# Side-chain changes in a minibinder for bacterial D-aminoacyl-tRNA deacylase

The target is bacterial D-aminoacyl-tRNA deacylase.

Target sequence: MKILIQRVKSASVSVNNEIVGEIGRGLLLFLGIAKEDTGGEIEYLVKKIVELRLFENEENKFDLSVKDVGGELLLISQFTLCGSCDKGRRPDFFDAAEPFRAKKIYDDFVNRLGQEGIKVATGKFGEYMQVKLENDGPVTFLLEKGVRDKGKGV

Starting binder sequence: GINPNELSPPLRFLFNYYMQMADATIAAVAAQGGKWAKEQAEDFKAELNKEFGDYKGVEELKDVSDAEIDRVRNYIIKKAEEGLEKVANQ

Here is the predicted structure of the unmutated complex.
């Protein structure tokens, strides 16, 4: 399971030209769910998202969590994070979980993240989404957790 | 063609998901200058046929005929093949 994290001054998601989710300062989260994912990865990743010190303190050191700054979370499903060219040079997105199972895991992730006392906005799973953001920094992190850590670096 | 708004909700969900996968595949091949487009079209068709074989008889699609599932699968394969053929000729 992969989370791409972008620190934002603002972000929004639109479906059919209507905003369906919107945040101010916080984290934009792209969630990729792989075939091997069970949902057991959710607890670890949610804790990392809320505890990572991605915001600078008064001394310009990364010392504050999204919770410490009163930030917000926008969670977007993004199966293309499961995309691979490691099978030679041909792109392959079929490592992504099938959509009915992915929807269940995504919904469980949304529910678990909502238990952290932070505003969570979402996109619409499986829809074409227009995502707009203003990066804060930028600051970008990739988190991975799973039985098999696909695309894990060293 | 297919109007996704006329599909039953569970079948529309599959349609939207795999149409996005087809579009992502075409874009990724186009970004490589159309290299591997023919092989990618064959691989996409094979993988999509395999995945759609698993949807026949599942609870989420209990009110959806096998013929309707096949029509959606075939349309997505056709769109992937057309897009990949176009980028192969770049």

Nothing here has been measured: all structures and effects on binding are computed predictions.

## Candidate 1

With Val29 to Leu and Glu39 to His in the binder, the modelled complex seems about as tightly bound as the starting design, which is the first baseline. Val29, in the binder's first helix, rests against target Pro91, whereas leucine only grazes it. Position 39, in the second helix, hardly reaches target Arg90 with either side chain. Both positions appear peripheral, which may explain their tolerance. Neither change is kept.

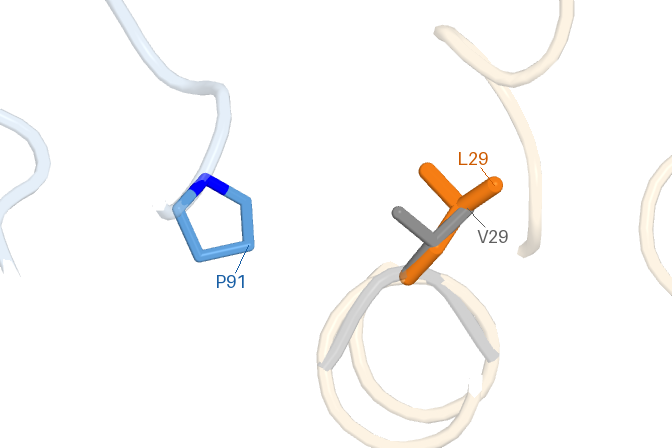
Binder Val29 to Leu beside target Pro91, with the old side chain in gray, the new one in orange and the target in blue. In every panel, a dashed line is a polar contact in that particular model; only those that persist from model to model count as bonds in the text.

## Candidate 2

Swapped into the baseline, Asp23 to Pro and Glu39 to Asp severely impair predicted binding. Binder Asp23 hydrogen-bonds to target Tyr128 in the baseline, while Glu39 only brushes target Arg90. The candidate cannot be placed reliably on the target, so its contacts are unknown. Proline lacks the backbone amide hydrogen that a helix needs, making it the likelier cause, although the changes are not tested separately. The baseline stands.

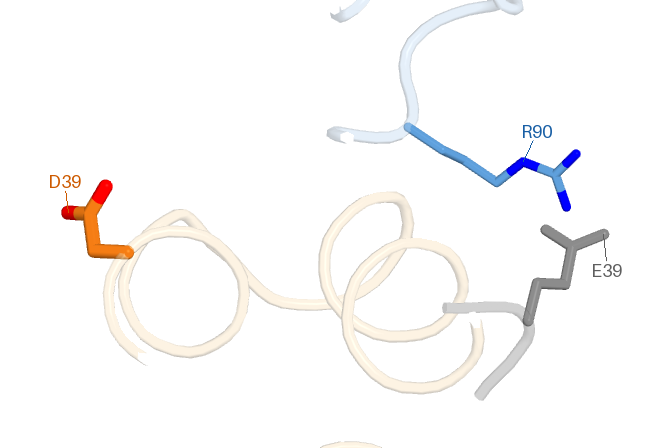
Binder Glu39 to Asp near target Arg90, with the candidate laid onto the baseline's pose.

## Candidate 3

Predicted affinity with Tyr17 to Val and Glu51 to Ile is greatly compromised. In the baseline's first helix, Tyr17 lies against target Phe79, Pro99 and Phe125 and hydrogen-bonds to the backbone of target Ala97. In its second helix, Glu51 forms a salt bridge with target Lys35 and touches target Phe94.

No dependable arrangement emerges for the candidate. Valine is probably too small to fill the space left by a ring, and isoleucine cannot form a salt bridge, so either change could be responsible. Both are discarded.

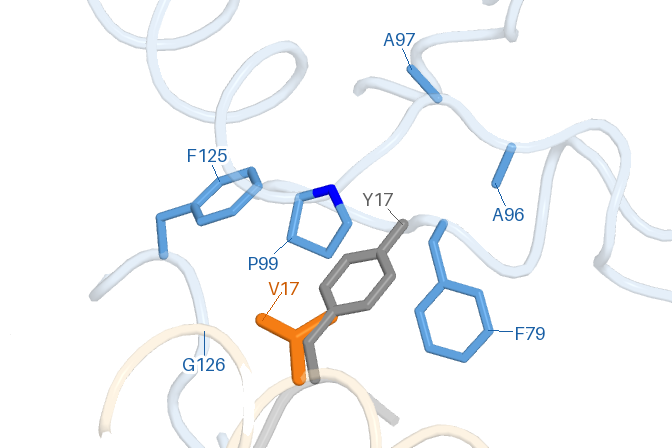
Binder Tyr17 to Val among target Phe79, Ala97, Pro99 and Phe125.

## Candidate 4

With Leu14 to Asp and Gln20 to Tyr, both in the binder's first helix, the modelled complex seems far more loosely bound. Baseline Leu14 covers target Pro99 and Phe100. Gln20 meets target Phe79 and Tyr128 and hydrogen-bonds to the target backbone at Gly126 and Glu127.

The candidate's position on the target is uncertain. Burying aspartate against nonpolar rings would plausibly be costly, since its charge would lose water without gaining a partner, and tyrosine may be too bulky for its site. The baseline is unchanged.

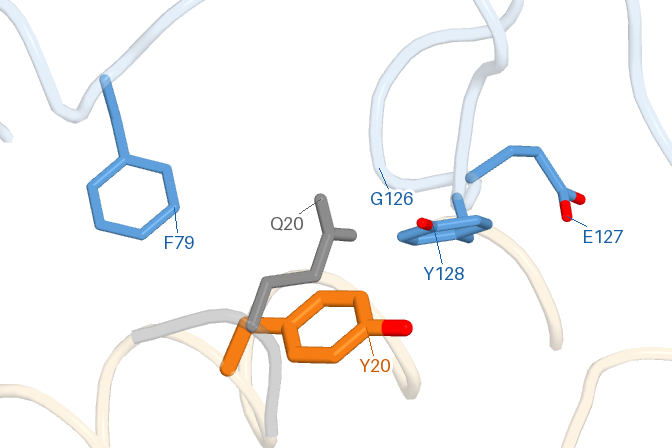
Binder Gln20 to Tyr beside target Phe79, Gly126, Glu127 and Tyr128.

## Candidate 5

Introduced into the baseline's second helix, Glu47 to Leu and Leu48 to Met do not appreciably alter predicted binding. Leu47 lies against target Phe94 as the glutamate does, but Met48 loses leucine's steady contact with that ring. Binder Glu51 also gives up its contact with Phe94 and its salt bridge to target Lys35. These interactions therefore seem dispensable in this setting. Neither change is carried forward.

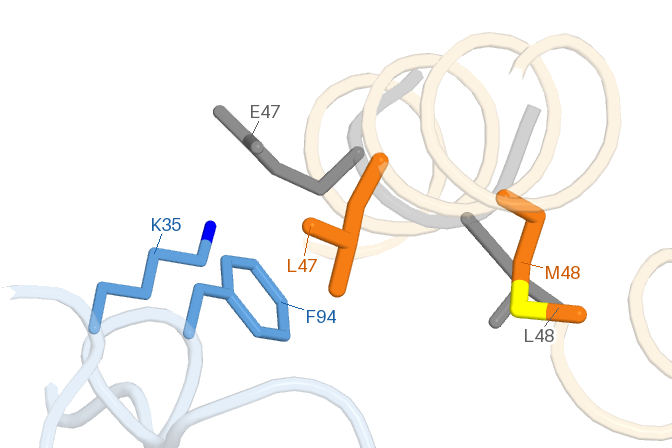
Binder Glu47 to Leu and Leu48 to Met near target Lys35 and Phe94.

## Candidate 6

Computed affinity with Gln20 to Val and Gln40 to Leu is essentially unaltered. Binder Val20 still touches target Phe79 and Tyr128, without glutamine's hydrogen bonds. In the binder's second helix, Gln40 touches target Pro91 and hydrogen-bonds to its backbone, while Leu40 trades that bond for contact with target Arg90.

Elsewhere, binder Glu47 gains a salt bridge to target Lys35, binder Met21 leaves target Phe93, and binder Leu48 and Glu51 leave target Phe94. The gains and losses may cancel, and the baseline stays.

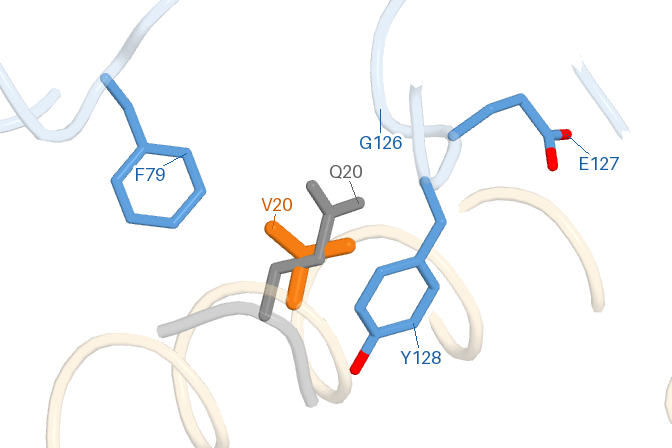
Binder Gln20 to Val beside target Phe79, Gly126, Glu127 and Tyr128.

## Candidate 7

With Gln20 to Ile and Leu48 to Phe, the predicted complex seems about as tightly bound as the baseline. Binder Ile20 loses the hydrogen bonds to the target backbone but fits against target Phe79, Glu127 and Tyr128. Binder Phe48 meets target Phe94, as leucine does. Together with the previous candidate, this suggests that a modest nonpolar side chain can stand in for Gln20. Neither change is adopted.

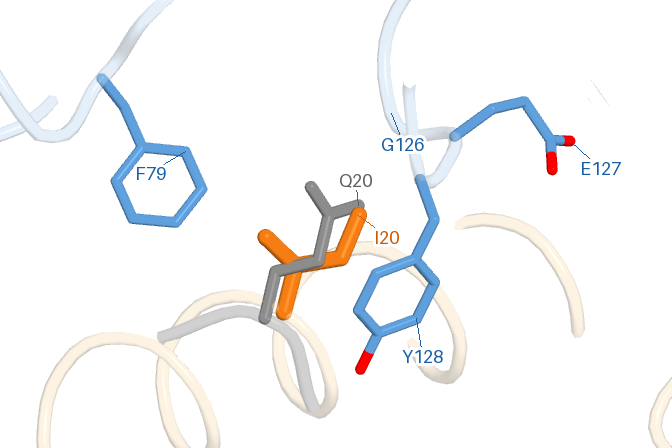
Binder Gln20 to Ile beside target Phe79, Gly126, Glu127 and Tyr128.

## Candidate 8

Placed in the baseline, Gln40 to Trp and Glu60 to Phe impair predicted binding. The first change removes the glutamine that hydrogen-bonds to the backbone of target Pro91. The second replaces a binder loop residue that leans on target Phe100. A large ring might crowd either site, but the modelled placement is too uncertain to show this. Both changes are dropped.

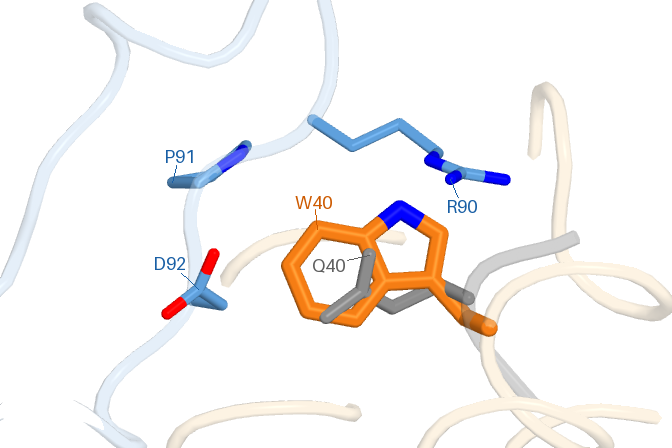
Binder Gln40 to Trp near target Arg90, Pro91 and Asp92.

## Candidate 9

Expected affinity with Asp43 to Trp and Glu51 to Ile is severely compromised. In the baseline, these second-helix residues form salt bridges, Asp43 with target Arg90 and Glu51 with target Lys35. Neither replacement can do so, and the candidate has no reliable binding geometry.

Candidate 5 loses the Lys35 bridge without evident cost, so that loss alone is an unlikely explanation. Removing both bridges, or fitting the new side chains, may be the difficulty. The baseline is retained.

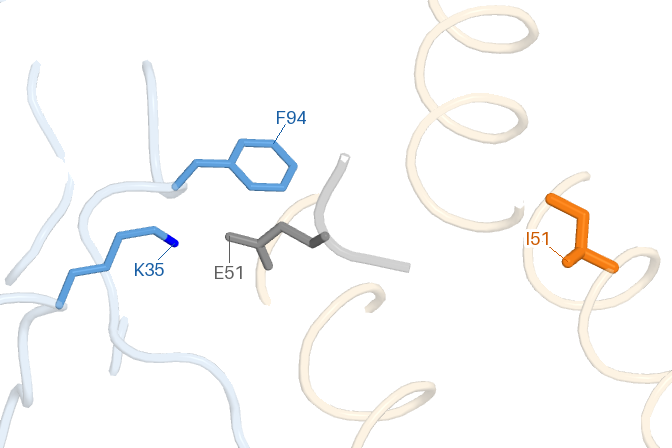
Binder Glu51 to Ile near target Lys35 and Phe94, with the candidate laid onto the baseline's pose.

## Candidate 10

With Asn16 to His and Thr25 to Leu in the binder's first helix, the modelled complex seems more loosely bound. Baseline Asn16 only skims target Gly126 and Glu127, and Thr25 scarcely reaches target Pro91 and Phe93. The old contacts are faint and the new ones cannot be assigned with confidence, so they do not explain the result. Neither change is kept.

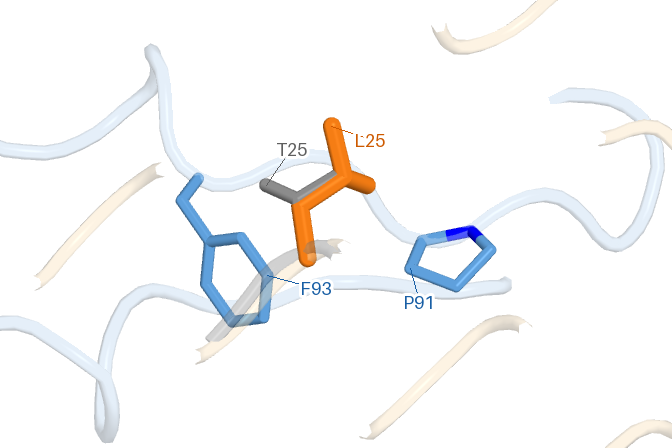
Binder Thr25 to Leu near target Pro91 and Phe93.

## Candidate 11

Swapped into the baseline, Phe13 to Leu and Gln40 to Met boost predicted binding. In the binder's first helix, Leu13 keeps the contacts with target Pro99, Phe100 and Phe125 but no longer reaches target Lys103. Binder Met40 gives up the hydrogen bond to target Pro91 and lies along target Arg90, Pro91 and Asp92.

Binder Glu47 gains a salt bridge to target Lys35. Meanwhile, binder Leu48 and Glu51 leave target Phe94, and binder Tyr55 loses its hydrogen bond to target Glu98. Flexible, nonpolar methionine may suit the target loop around Pro91, although Leu13 could equally supply the gain. This candidate becomes the baseline.

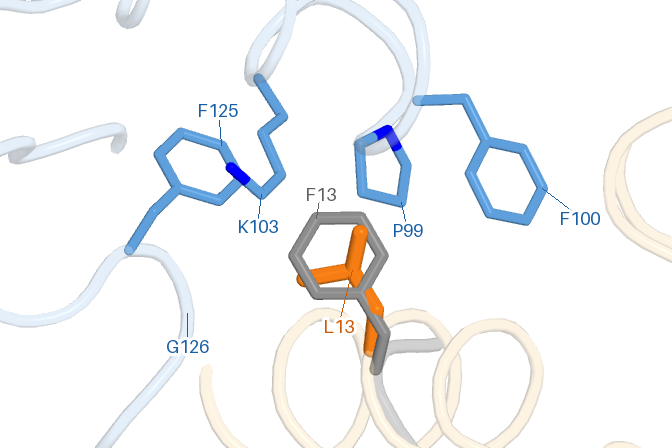
Binder Phe13 to Leu among target Pro99, Phe100, Lys103 and Phe125.

## Candidate 12

Predicted affinity with Asn16 to Leu and Tyr17 to Phe is improved. Where binder Asn16 makes only glancing contact, leucine settles against target Glu127 and Tyr128. Binder Phe17 keeps a ring against target Phe79 and Pro99, but loses contact with target Phe125 and the hydrogen bond to target Ala97. Binder Glu51 returns to target Phe94, and the bridge from binder Glu47 to target Lys35 opens.

The added nonpolar contact at position 16 may account for the gain, though the pair is not separated. At position 17, the hydroxyl appears expendable when the ring remains. Both changes enter the baseline.

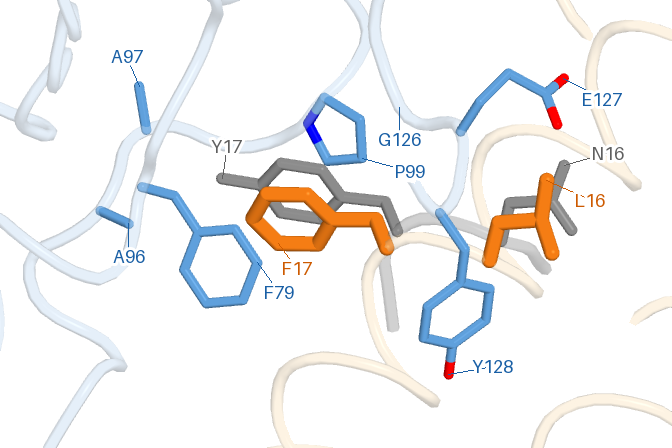
Binder Tyr17 to Phe and Asn16 to Leu with target Phe79, Ala97, Pro99, Glu127 and Tyr128.

## Candidate 13

With Met40 to Ile and Glu51 to Arg, the modelled complex seems more tightly bound. Binder Ile40 preserves the contacts with target Arg90 and Pro91. Binder Arg51 gives up glutamate's salt bridge and brings a positive charge near target Lys35, which is ordinarily unfavorable. However, it also hydrogen-bonds to the target backbone at Phe94 and Ala96.

Binder Glu47 again pairs with target Lys35, binder Asp43 reaches target Phe94, and binder Tyr55 recovers its bond to target Glu98, while binder Leu16 leaves target Glu127. Arginine's long reach to backbone carbonyls may outweigh the repulsion, especially with Glu47 nearby to offset the charge, but Ile40 may also contribute. Both changes are carried into the baseline.

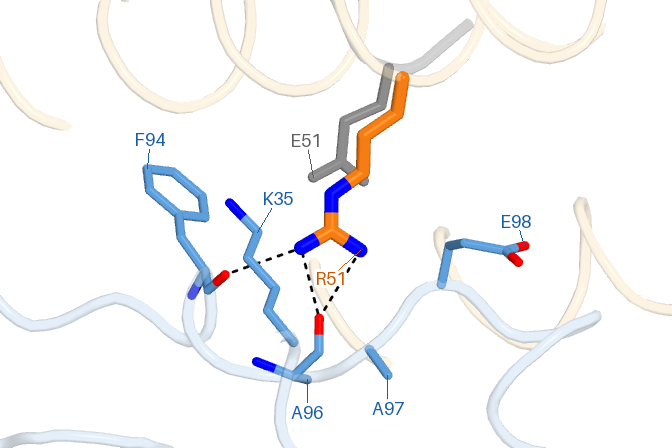
Binder Glu51 to Arg near target Lys35, Phe94, Ala96 and Glu98.

## Candidate 14

Introduced into the baseline, Phe44 to Lys and Glu60 to Val greatly impair predicted binding. Phe44, in the binder's second helix, presses against target Phe94, which lysine hardly touches. Binder Val60 maintains the loop's contact with target Phe100.

Binder Leu14 also loses target Pro99, binder Asp43 loses target Phe94, and binder Glu47 loses its salt bridge. Contacts form from binder Leu16 to target Glu127 and from binder Trp36 to target Arg89, apparently without compensating. Replacing an aromatic partner with a charge is the likelier cause, though it is not isolated. The baseline stands.

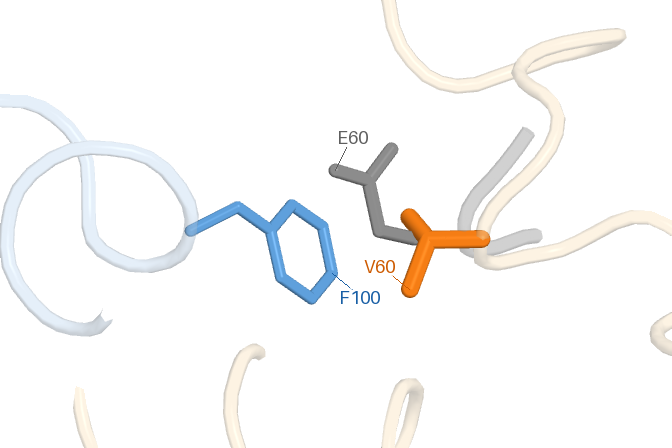
Binder Glu60 to Val beside target Phe100.

## Candidate 15

Computed affinity with Leu16 to Asn and Ile40 to Glu is compromised. Binder Asn16 loses leucine's contact with target Tyr128 and only brushes target Gly126 and Glu127. The hydrogen bond from binder Asp23 to Tyr128 also disappears. Binder Glu40 still lies against target Arg90 and Pro91 but forms no salt bridge. Both the weaker coverage of Tyr128 and an unpaired charge beside proline may contribute. Neither change is kept.

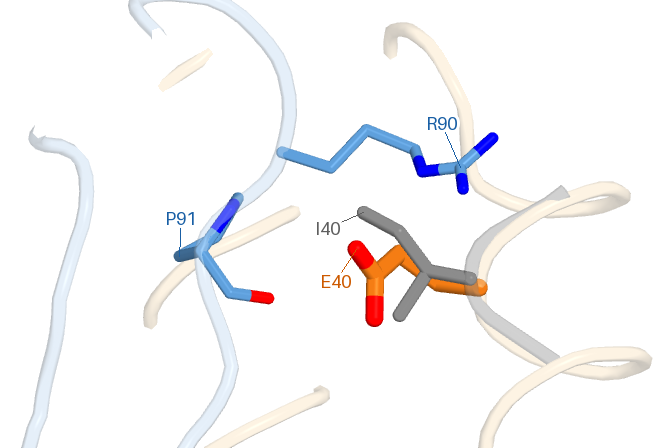
Binder Ile40 to Glu beside target Arg90 and Pro91.

## The final design

Candidate 13 is the best overall, with predicted binding far better than that of the starting design. Relative to the start, it carries Phe13 to Leu, Asn16 to Leu, Tyr17 to Phe, Gln40 to Ile and Glu51 to Arg.

Final binder sequence: GINPNELSPPLRLLFLFYMQMADATIAAVAAQGGKWAKEIAEDFKAELNKRFGDYKGVEELKDVSDAEIDRVRNYIIKKAEEGLEKVANQ

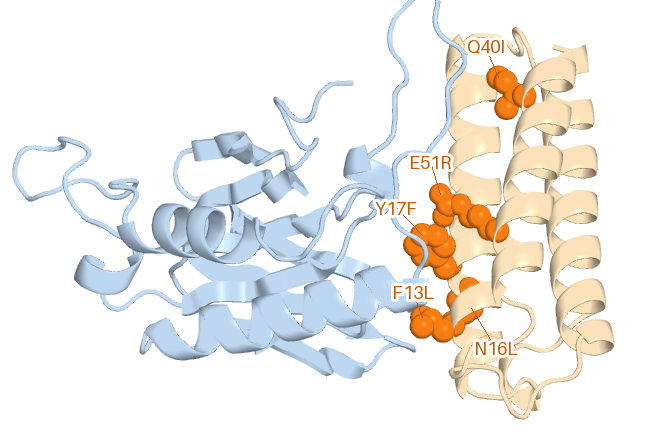
The whole final complex, with the target in pale blue, the binder in pale orange and the side chains that differ from the start as orange spheres.

## What this target wants from a binder

The predictions favor nonpolar side chains over the target's aromatic rings and prolines. On the binder's first helix, Leu13 and Leu14 cover target Pro99 and Phe100, Leu16 meets target Tyr128, and an aromatic ring at position 17 lies against target Phe79 and Pro99. Binder Met21, which is never varied, spans target Phe79, Phe93 and Phe94. Binder position 20 accepts glutamine, valine or isoleucine.

On the binder's second helix, the favored designs place methionine or isoleucine at position 40 against target Arg90 and Pro91, and keep Phe44 against target Phe94. Polar contacts surround this core. Binder Arg12, Asp43 and Glu47 form salt bridges with target Glu127, Arg90 and Lys35, respectively. Binder Asp23 and Tyr55 hydrogen-bond to target Tyr128 and Glu98, and binder Arg51 reaches the target backbone.

Because every change comes in a pair, advice on any single position is an inference. Within that limit, the predictions favor a binder that avoids charges at positions 14, 40 and 44, proline within the first helix, a small side chain at 17, isoleucine at 51, and bulky rings at 20, 40 and 43.